# Substitutions in a minibinder against VirB7

The target is the bacterial type IV secretion system putative lipoprotein VirB7.

Target sequence: MKKLFIAALAVVALAGCKEEGGAFVGQWKNNAKMPETITVTEASGGYRAVAQIDEDKKGYMNVEVVLKAESDKLLVRDKDGKRALEIAADGKMTSYLRHGKDDTFTKVN

Starting binder: LEEVRREVAKADNPFEAADFLAEQGARNPAILRGLGVPDDPSLDAEERLYRHFVRYPPTLEALKRAVRALPQ

Modelled complex:
């Protein structure tokens, strides 16, 4: 009991520093004809999203965007504040990073 | 074609430019042809463009330059 409590306290203390955009961290995929993966990572002062379309072993095209949390359900582009990624109540993510596409993404493990 | 050049010049990343070019290339075959994207009648414009750009990924600046060079 005492050893478990000490380990749990250390983990909780480290986890308590950053909240608003945490639900975005991870990998997200859509179900499109040319499938897209969006990988969101924590970065200094915000988040980084890498959106990628690939063809297995043949290459890939990607883009990296710097984001900041506007709320726990909305990341905006750091440079101009425009909507970038938004999580709906059902836990799916909408990406606004592409022209004319309002695809929904599901988080993958 | 001037509107296409103006819109691509505003793009902030290669995906934004490529999506717009795929949309316009579906209406005007000269766009993808001028960008060097192979013609494949079994694929739509978006598939042709992205399969090509996955293998030969352009920078945003290279895309803007290529669009400016498209013939009238």
């Amino acid at each position: 009991m005492k050893k478990l409590f000490i380990a749990a306290l250390a983990v909780v203390a480290l986890a308590g520093c950053k909240e608003e955009g945490g639900a975005f961290v991870g990998q997200w995929k859509n179900n499109a004809k040319m499938p897209e993966t969006i990988t969101v990572t924590e970065a200094s002062g915000g988040y980084r999203a890498v959106a990628q379309i690939d063809e297995d072993k043949k290459g890939y095209m990607n883009v990296e965007v710097v984001l900041k949390a506007e709320s726990d359900k909305l990341l905006v582009r750091d440079k101009d504040g425009k909507r970038a990624l938004e999580i709906a109540a059902d836990g799916k993510m909408t990406s606004y990073l592409r022209h004319g596409k309002d695809d929904t993404f599901t988080k993958v493990n | 074609l001037e509107e296409v050049r103006r819109e691509v010049a505003k793009a902030d990343n290669p995906f934004e430019a490529a999506d717009f070019l795929a949309e316009q290339g579906a209406r005007n075959p000269a766009i993808l042809r001028g960008l060097g994207v192979p013609d494949d009648p079994s694929l739509d414009a978006e598939e042709r463009l992205y399969r090509h750009f996955v293998r030969y990924p352009p920078t945003l600046e290279a895309l803007k330059r290529a669009v400016r060079a498209l013939p009238q």

All structures and effects described here come from computation, not from experiment.

## Binder helices 2 and 4 and an adjoining loop

Does the binder substitution N13H help or harm binding?

Prediction: It harms binding relative to the baseline, the best design so far, which here is the starting binder. N13, in the loop before helix 2, rests against target V63. With histidine there, the binder cannot be placed reliably, perhaps because the ring fits this spot poorly.

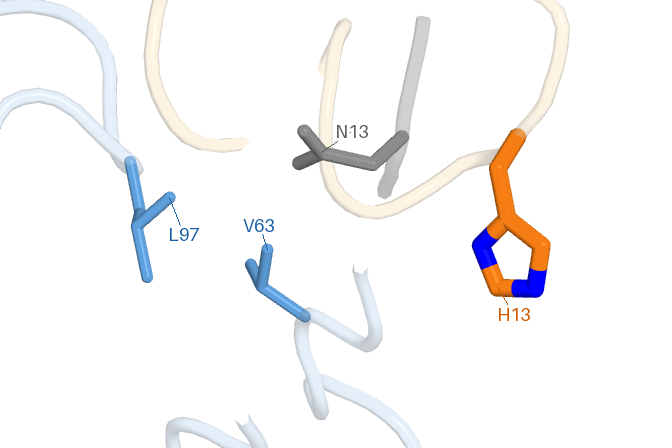
N13H near target V63 and L97, with the old side chain gray, the new one orange and target residues blue. The close-ups each come from a single predicted structure, whose polar contacts are dashed; the text goes by what most predictions agree on, which may be fewer bonds.

What effect does V54R have on binding?

Prediction: A very unfavourable one. V54, on helix 4, lies against target I53, D54 and G59, and its backbone hydrogen-bonds to that of target Y60. The mutant has no dependable pose. A long, charged arginine probably suits this close approach less well than compact valine.

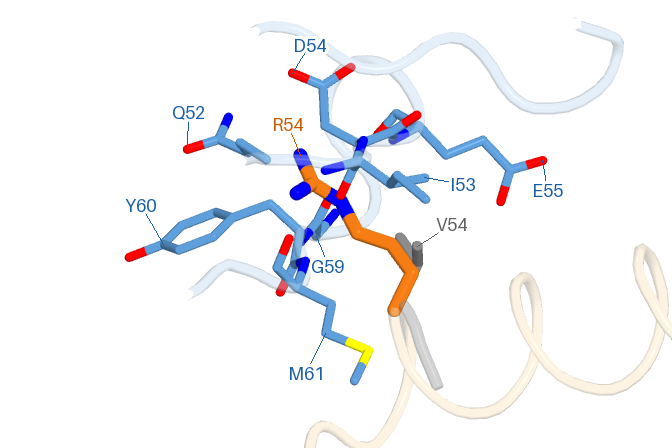
V54R, laid onto the earlier design's pose, with target I53, D54, G59 and Y60.

Does D19L undermine what the baseline does well?

Prediction: Yes, it weakens binding. D19, on helix 2, forms a salt bridge with target R98 and a hydrogen bond to the backbone of target H99. Leucine can make neither, which may be why no clear binding arrangement emerges.

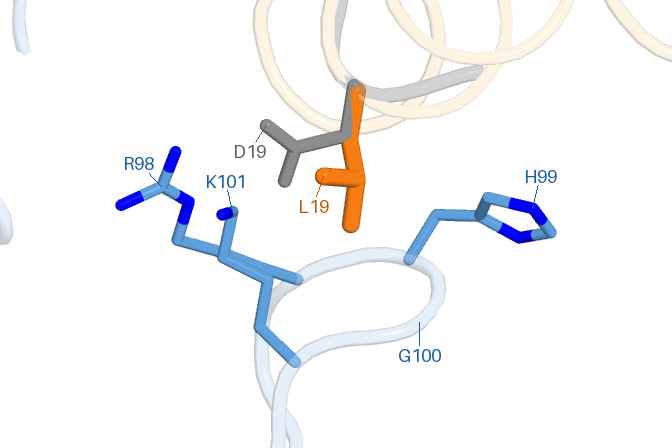
D19L, laid onto the earlier design's pose, with target R98, H99 and K101.

## Around target M61

Is A18I a help or a hindrance?

Prediction: A large help, and this mutant becomes the baseline. A18, on helix 2, only grazes target M61, whereas isoleucine reaches far enough to sit against it. Covering the nonpolar methionine likely explains the gain. Nearby, binder V54 trades contact with target D54 for Y60, and binder Y50 loses touch with M61.

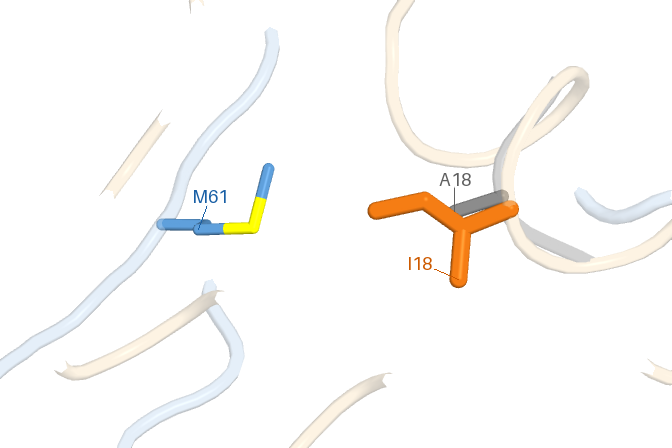
A18I beside target M61.

How does V54S affect binding?

Prediction: Binding suffers greatly. The valine now touches target I53, G59 and Y60, while the serine mutant yields no trustworthy pose. Serine could in principle keep the backbone hydrogen bond, so the loss suggests that valine's nonpolar side chain matters too.

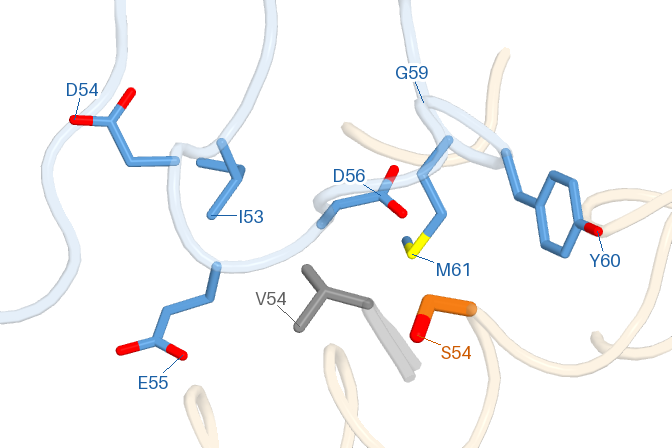
V54S with target I53, G59 and Y60.

Does P14I undercut the baseline?

Prediction: No, it builds on it, and I14 is carried forward with I18. Proline and isoleucine both contact target M61 from the start of helix 2. The new contacts lie elsewhere: binder Y50 meets target M61 and R98, and binder F53 meets M61. The benefit may therefore come from how the wider interface settles.

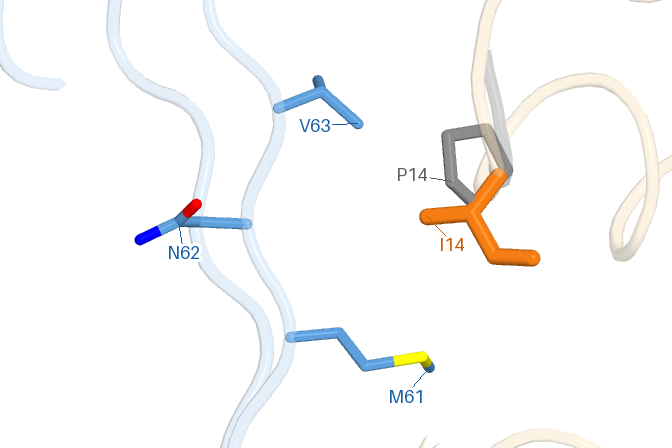
P14I with target M61, N62 and V63.

Does I18V help or harm binding?

Prediction: It harms binding, so I18 stays. Valine is one carbon smaller and, like the original alanine, scarcely reaches target M61. Together, the three residues suggest that this position needs reach as well as nonpolar character.

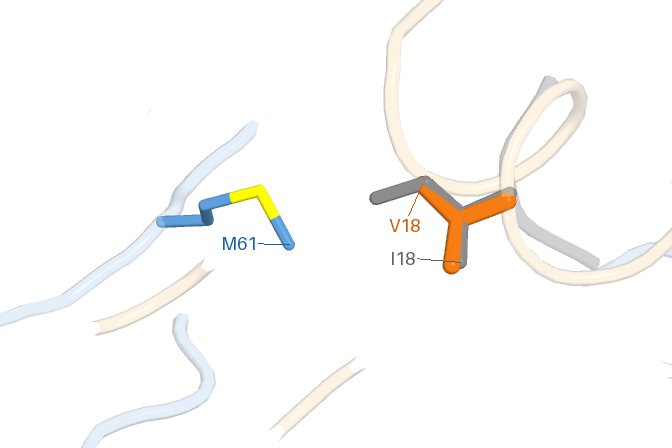
I18V beside target M61.

## The target's L97 loop and the surface near E55

What is the effect of E16Q?

Prediction: Favourable. Binding improves, and Q16 joins I14 and I18 in the baseline. On helix 2, E16 forms a salt bridge with target R77. Neutral glutamine instead lies along target R98 and hydrogen-bonds to the backbone of target L97. Its amide can donate a hydrogen bond, as a carboxylate cannot, which plausibly accounts for the gain.

Binder N13 also gains a bond to the L97 backbone, and binder D19 reaches target K101. In exchange, binder D12, I14 and Y50 lose their respective contacts with target K79, M61 and R98.

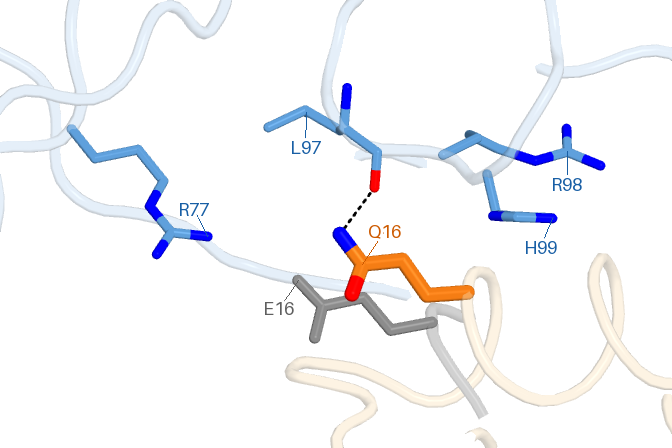
E16Q with target R77, L97 and R98.

Does R51W undermine the baseline's hold on the target?

Prediction: Yes, it does. R51, on helix 4, touches target M34 and E55 and forms a salt bridge with the latter. Tryptophan still touches both, and binder E46 gains contact with M34, but the salt bridge is gone. Bulk appears to be a poor replacement for positive charge here.

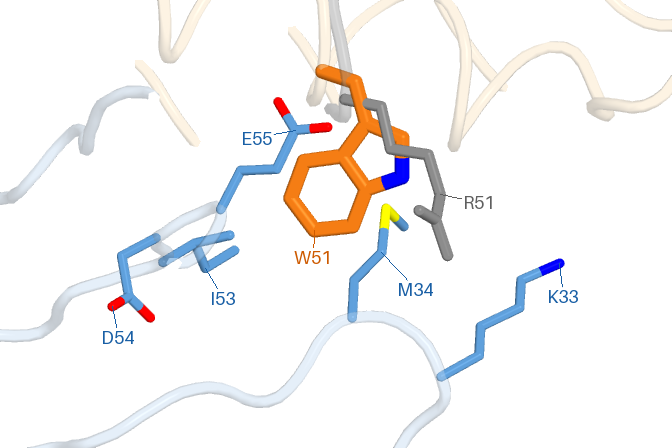
R51W with target M34 and E55.

Does N13Y help or hurt?

Prediction: Neither, really, and N13 stays. Asparagine touches target V63 and bonds to the L97 backbone. Tyrosine spreads across target V63, V65, R77 and L97 and hydrogen-bonds to R77. Binder I14 and V54 gain contacts, but binder F15 and I18 lose some, and Q16 gives up its bond to target L97. The gains and losses seem to cancel.

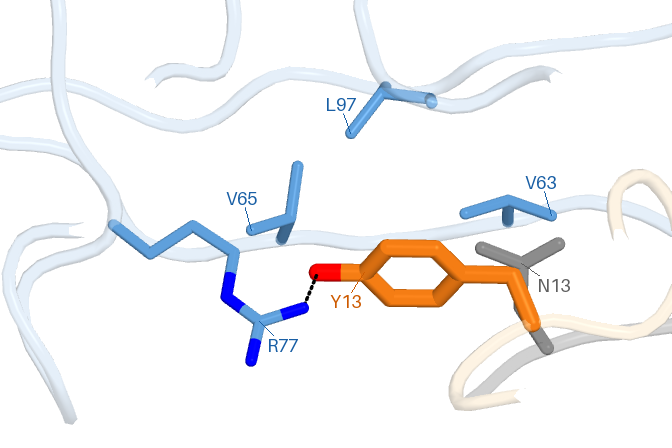
N13Y with target V63, V65, R77 and L97.

## Binder helix 4 and the loop facing target R77

How does V54R affect binding in the present baseline?

Prediction: Unfavourably, though less severely than in the starting binder. Arginine still touches target Y60 but lacks valine's backbone hydrogen bond to it and its contact with target I53. Despite some new contacts elsewhere, binder Y50 loses a hydrogen bond to target R98, and binder R51 parts from target M34. The long side chain may unseat helix 4.

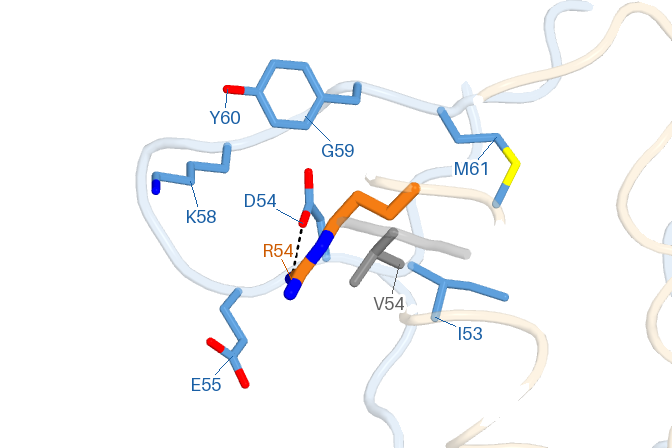
V54R with target I53, G59, Y60 and M61.

Does Y50L undermine what the baseline does well?

Prediction: Yes, binding weakens. Y50 lies against target M34, I53 and M61 and hydrogen-bonds to target R98. Leucine keeps only M34 and I53, and binder V54 loses its own contact with I53. Tyrosine's long ring and polar tip apparently span a site that leucine only partly fills.

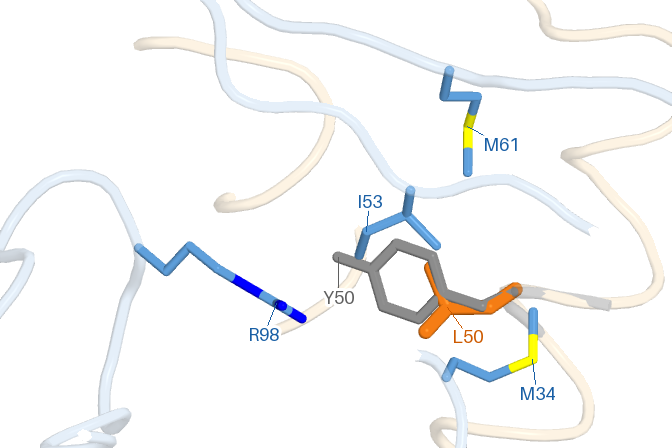
Y50L with target M34, I53, M61 and R98.

Is D12A helpful or harmful?

Prediction: Neither, and the baseline keeps D12. The aspartate forms a salt bridge with target R77, which alanine hardly reaches, and other contacts shift in both directions. This loop salt bridge seems to contribute little, as is common for charge pairs that water can reach.

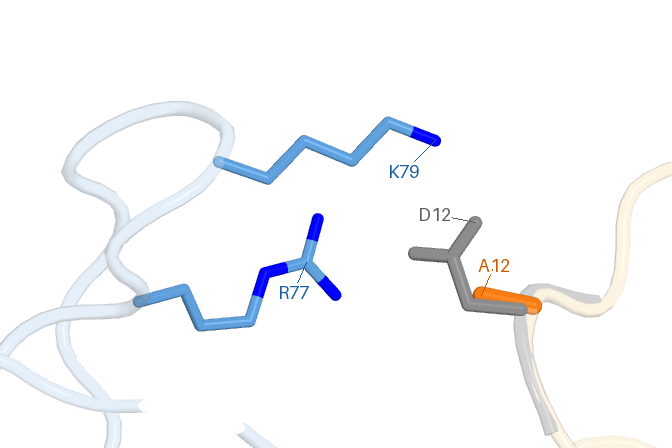
D12A with target R77 and K79.

What does Y50R do to binding?

Prediction: Binding suffers badly. The mutant has no convincing pose to compare with the baseline's. A likely cause is that arginine brings a positive charge to nonpolar target M34, I53 and M61, close to the already positive R98.

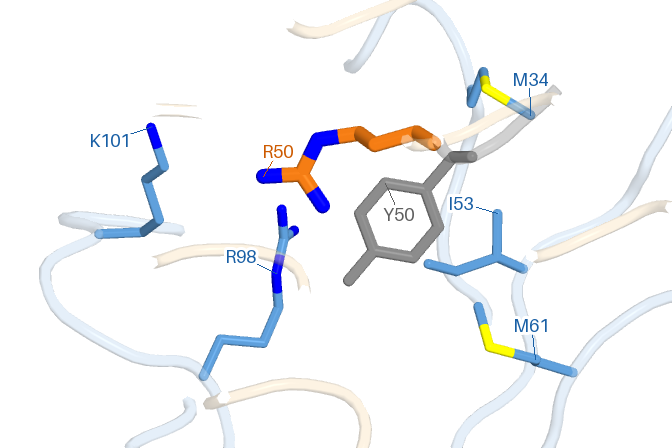
Y50R with target M34, I53, M61 and R98.

## Binder helix 2 against target H99

Does E23N erode the baseline's binding?

Prediction: Yes, severely. E23 hydrogen-bonds to target H99, whereas asparagine makes no lasting contact with the target. Binder R55 also stops resting against target K58. Asparagine is both shorter and uncharged, and either difference could be responsible.

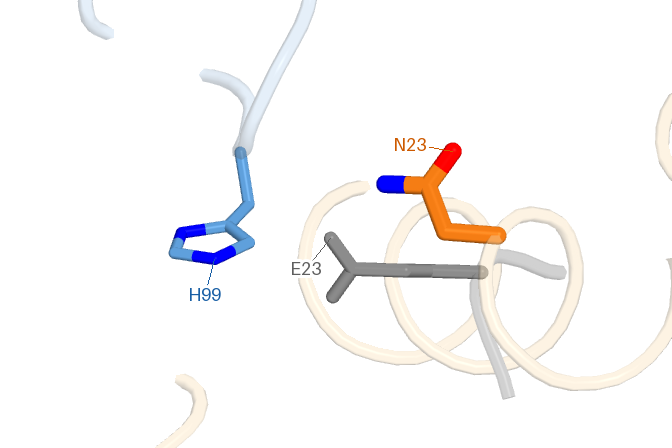
E23N beside target H99.

Does D19I help or harm binding?

Prediction: It harms binding greatly. D19 sits among target R98, H99 and K101, with its salt bridge to R98 and hydrogen bond to the H99 backbone. Isoleucine, like leucine earlier, leaves the binder's placement uncertain. Both results suggest that this basic loop needs a polar, probably acidic, partner.

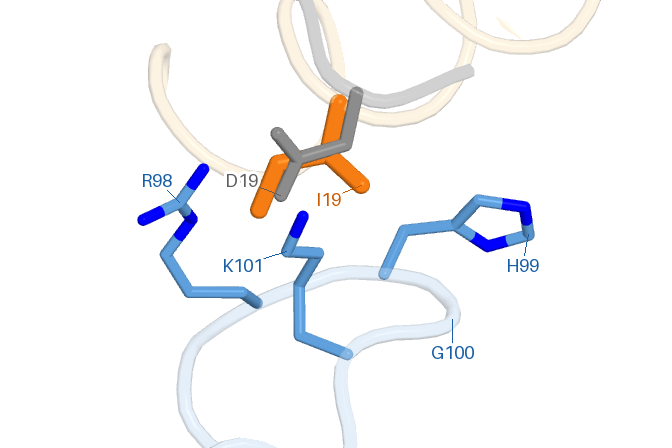
D19I, laid onto the earlier design's pose, with target R98, H99 and K101.

## The target's strands and flanking loops

What effect does F15W have?

Prediction: A strongly unfavourable one. From helix 2, F15 nestles among target A51, Q52, I53, M61, N62, V63 and R98. Tryptophan keeps most of these, reaches target E36 and hydrogen-bonds to the M61 backbone. However, binder N13 and Q16 both lose their bonds to target L97, and Q16 leaves R98. The larger ring may gain its own contacts by displacing its neighbours.

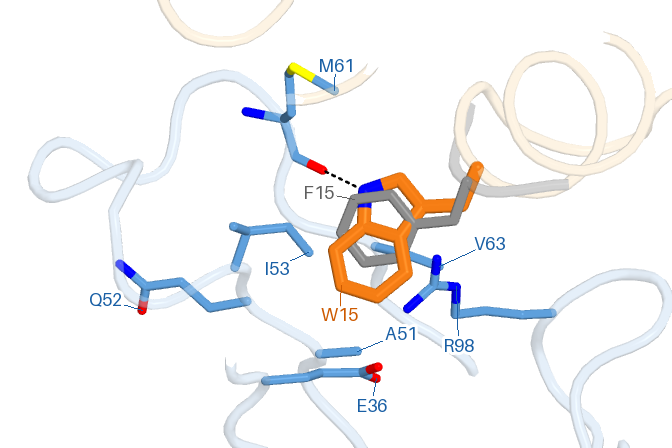
F15W with target E36, A51, I53, M61, V63 and R98.

Does R51E undercut the baseline?

Prediction: Yes, it weakens binding. Glutamate only brushes target M34 and E55, and arginine's salt bridge to E55 disappears, as does one from binder R55. Repulsion between the two glutamates is plausible, and both this mutant and R51W point to the value of a positive charge here.

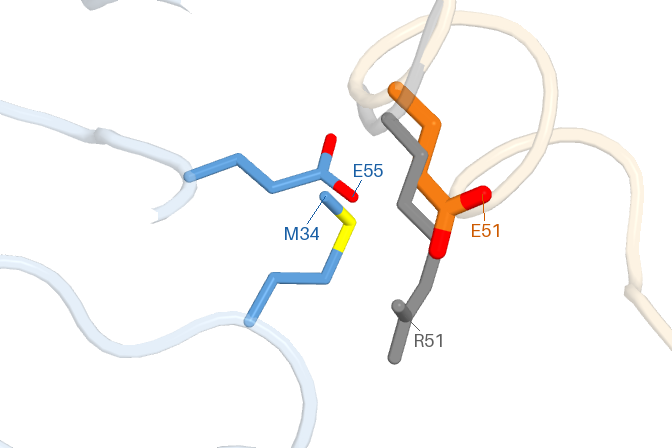
R51E with target M34 and E55.

Does Q16F help or hurt?

Prediction: It hurts binding. Phenylalanine lies against target R98 and H99 but cannot reproduce glutamine's hydrogen bond to the backbone of target L97. As with the original glutamate, the missing hydrogen-bond donor is the likely shortcoming.

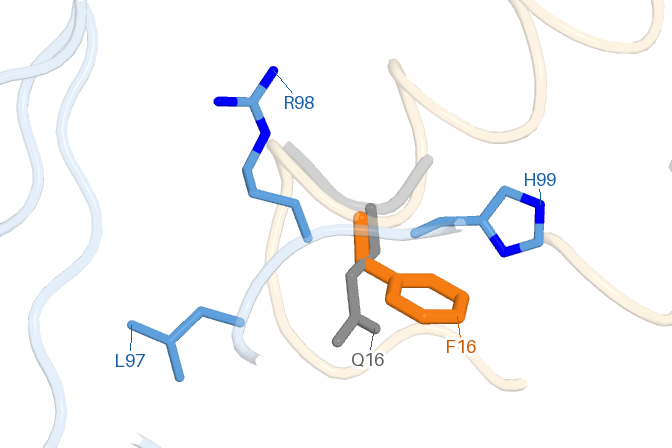
Q16F with target L97, R98 and H99.

## The whole interface

The best design carries P14I/E16Q/A18I. It is predicted to bind far better than the starting binder, and its interface is modelled with confidence.

Final binder: LEEVRREVAKADNIFQAIDFLAEQGARNPAILRGLGVPDDPSLDAEERLYRHFVRYPPTLEALKRAVRALPQ

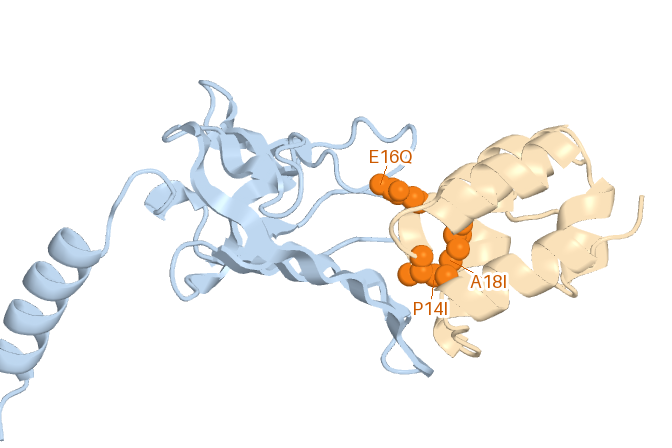
The final complex, with the target pale blue, the binder pale orange and the side chains that differ from the start as orange spheres.

Against the target's strands, the predictions favour closely fitted, largely nonpolar binder residues: phenylalanine at 15, isoleucine at 18 to reach target M61, tyrosine at 50, and valine at 54 beside the backbone of target Y60. Isoleucine is also preferred to proline at 14, although it keeps no direct contact in the final model.

Along the target loop from L97 to K101, they favour polar partners on the binder: glutamine at 16, aspartate at 19 and glutamate at 23. Binder position 51 does best with arginine facing target E55. The binder's loop allows some freedom, accepting alanine at 12 and tyrosine, though not histidine, at 13.

The changes to avoid, because they are expected to weaken binding, are enlarging F15, shortening I18, replacing Q16 or D19 with nonpolar residues, trimming E23 to asparagine, removing the positive charge of R51, and putting arginine or a smaller side chain in place of Y50 or V54.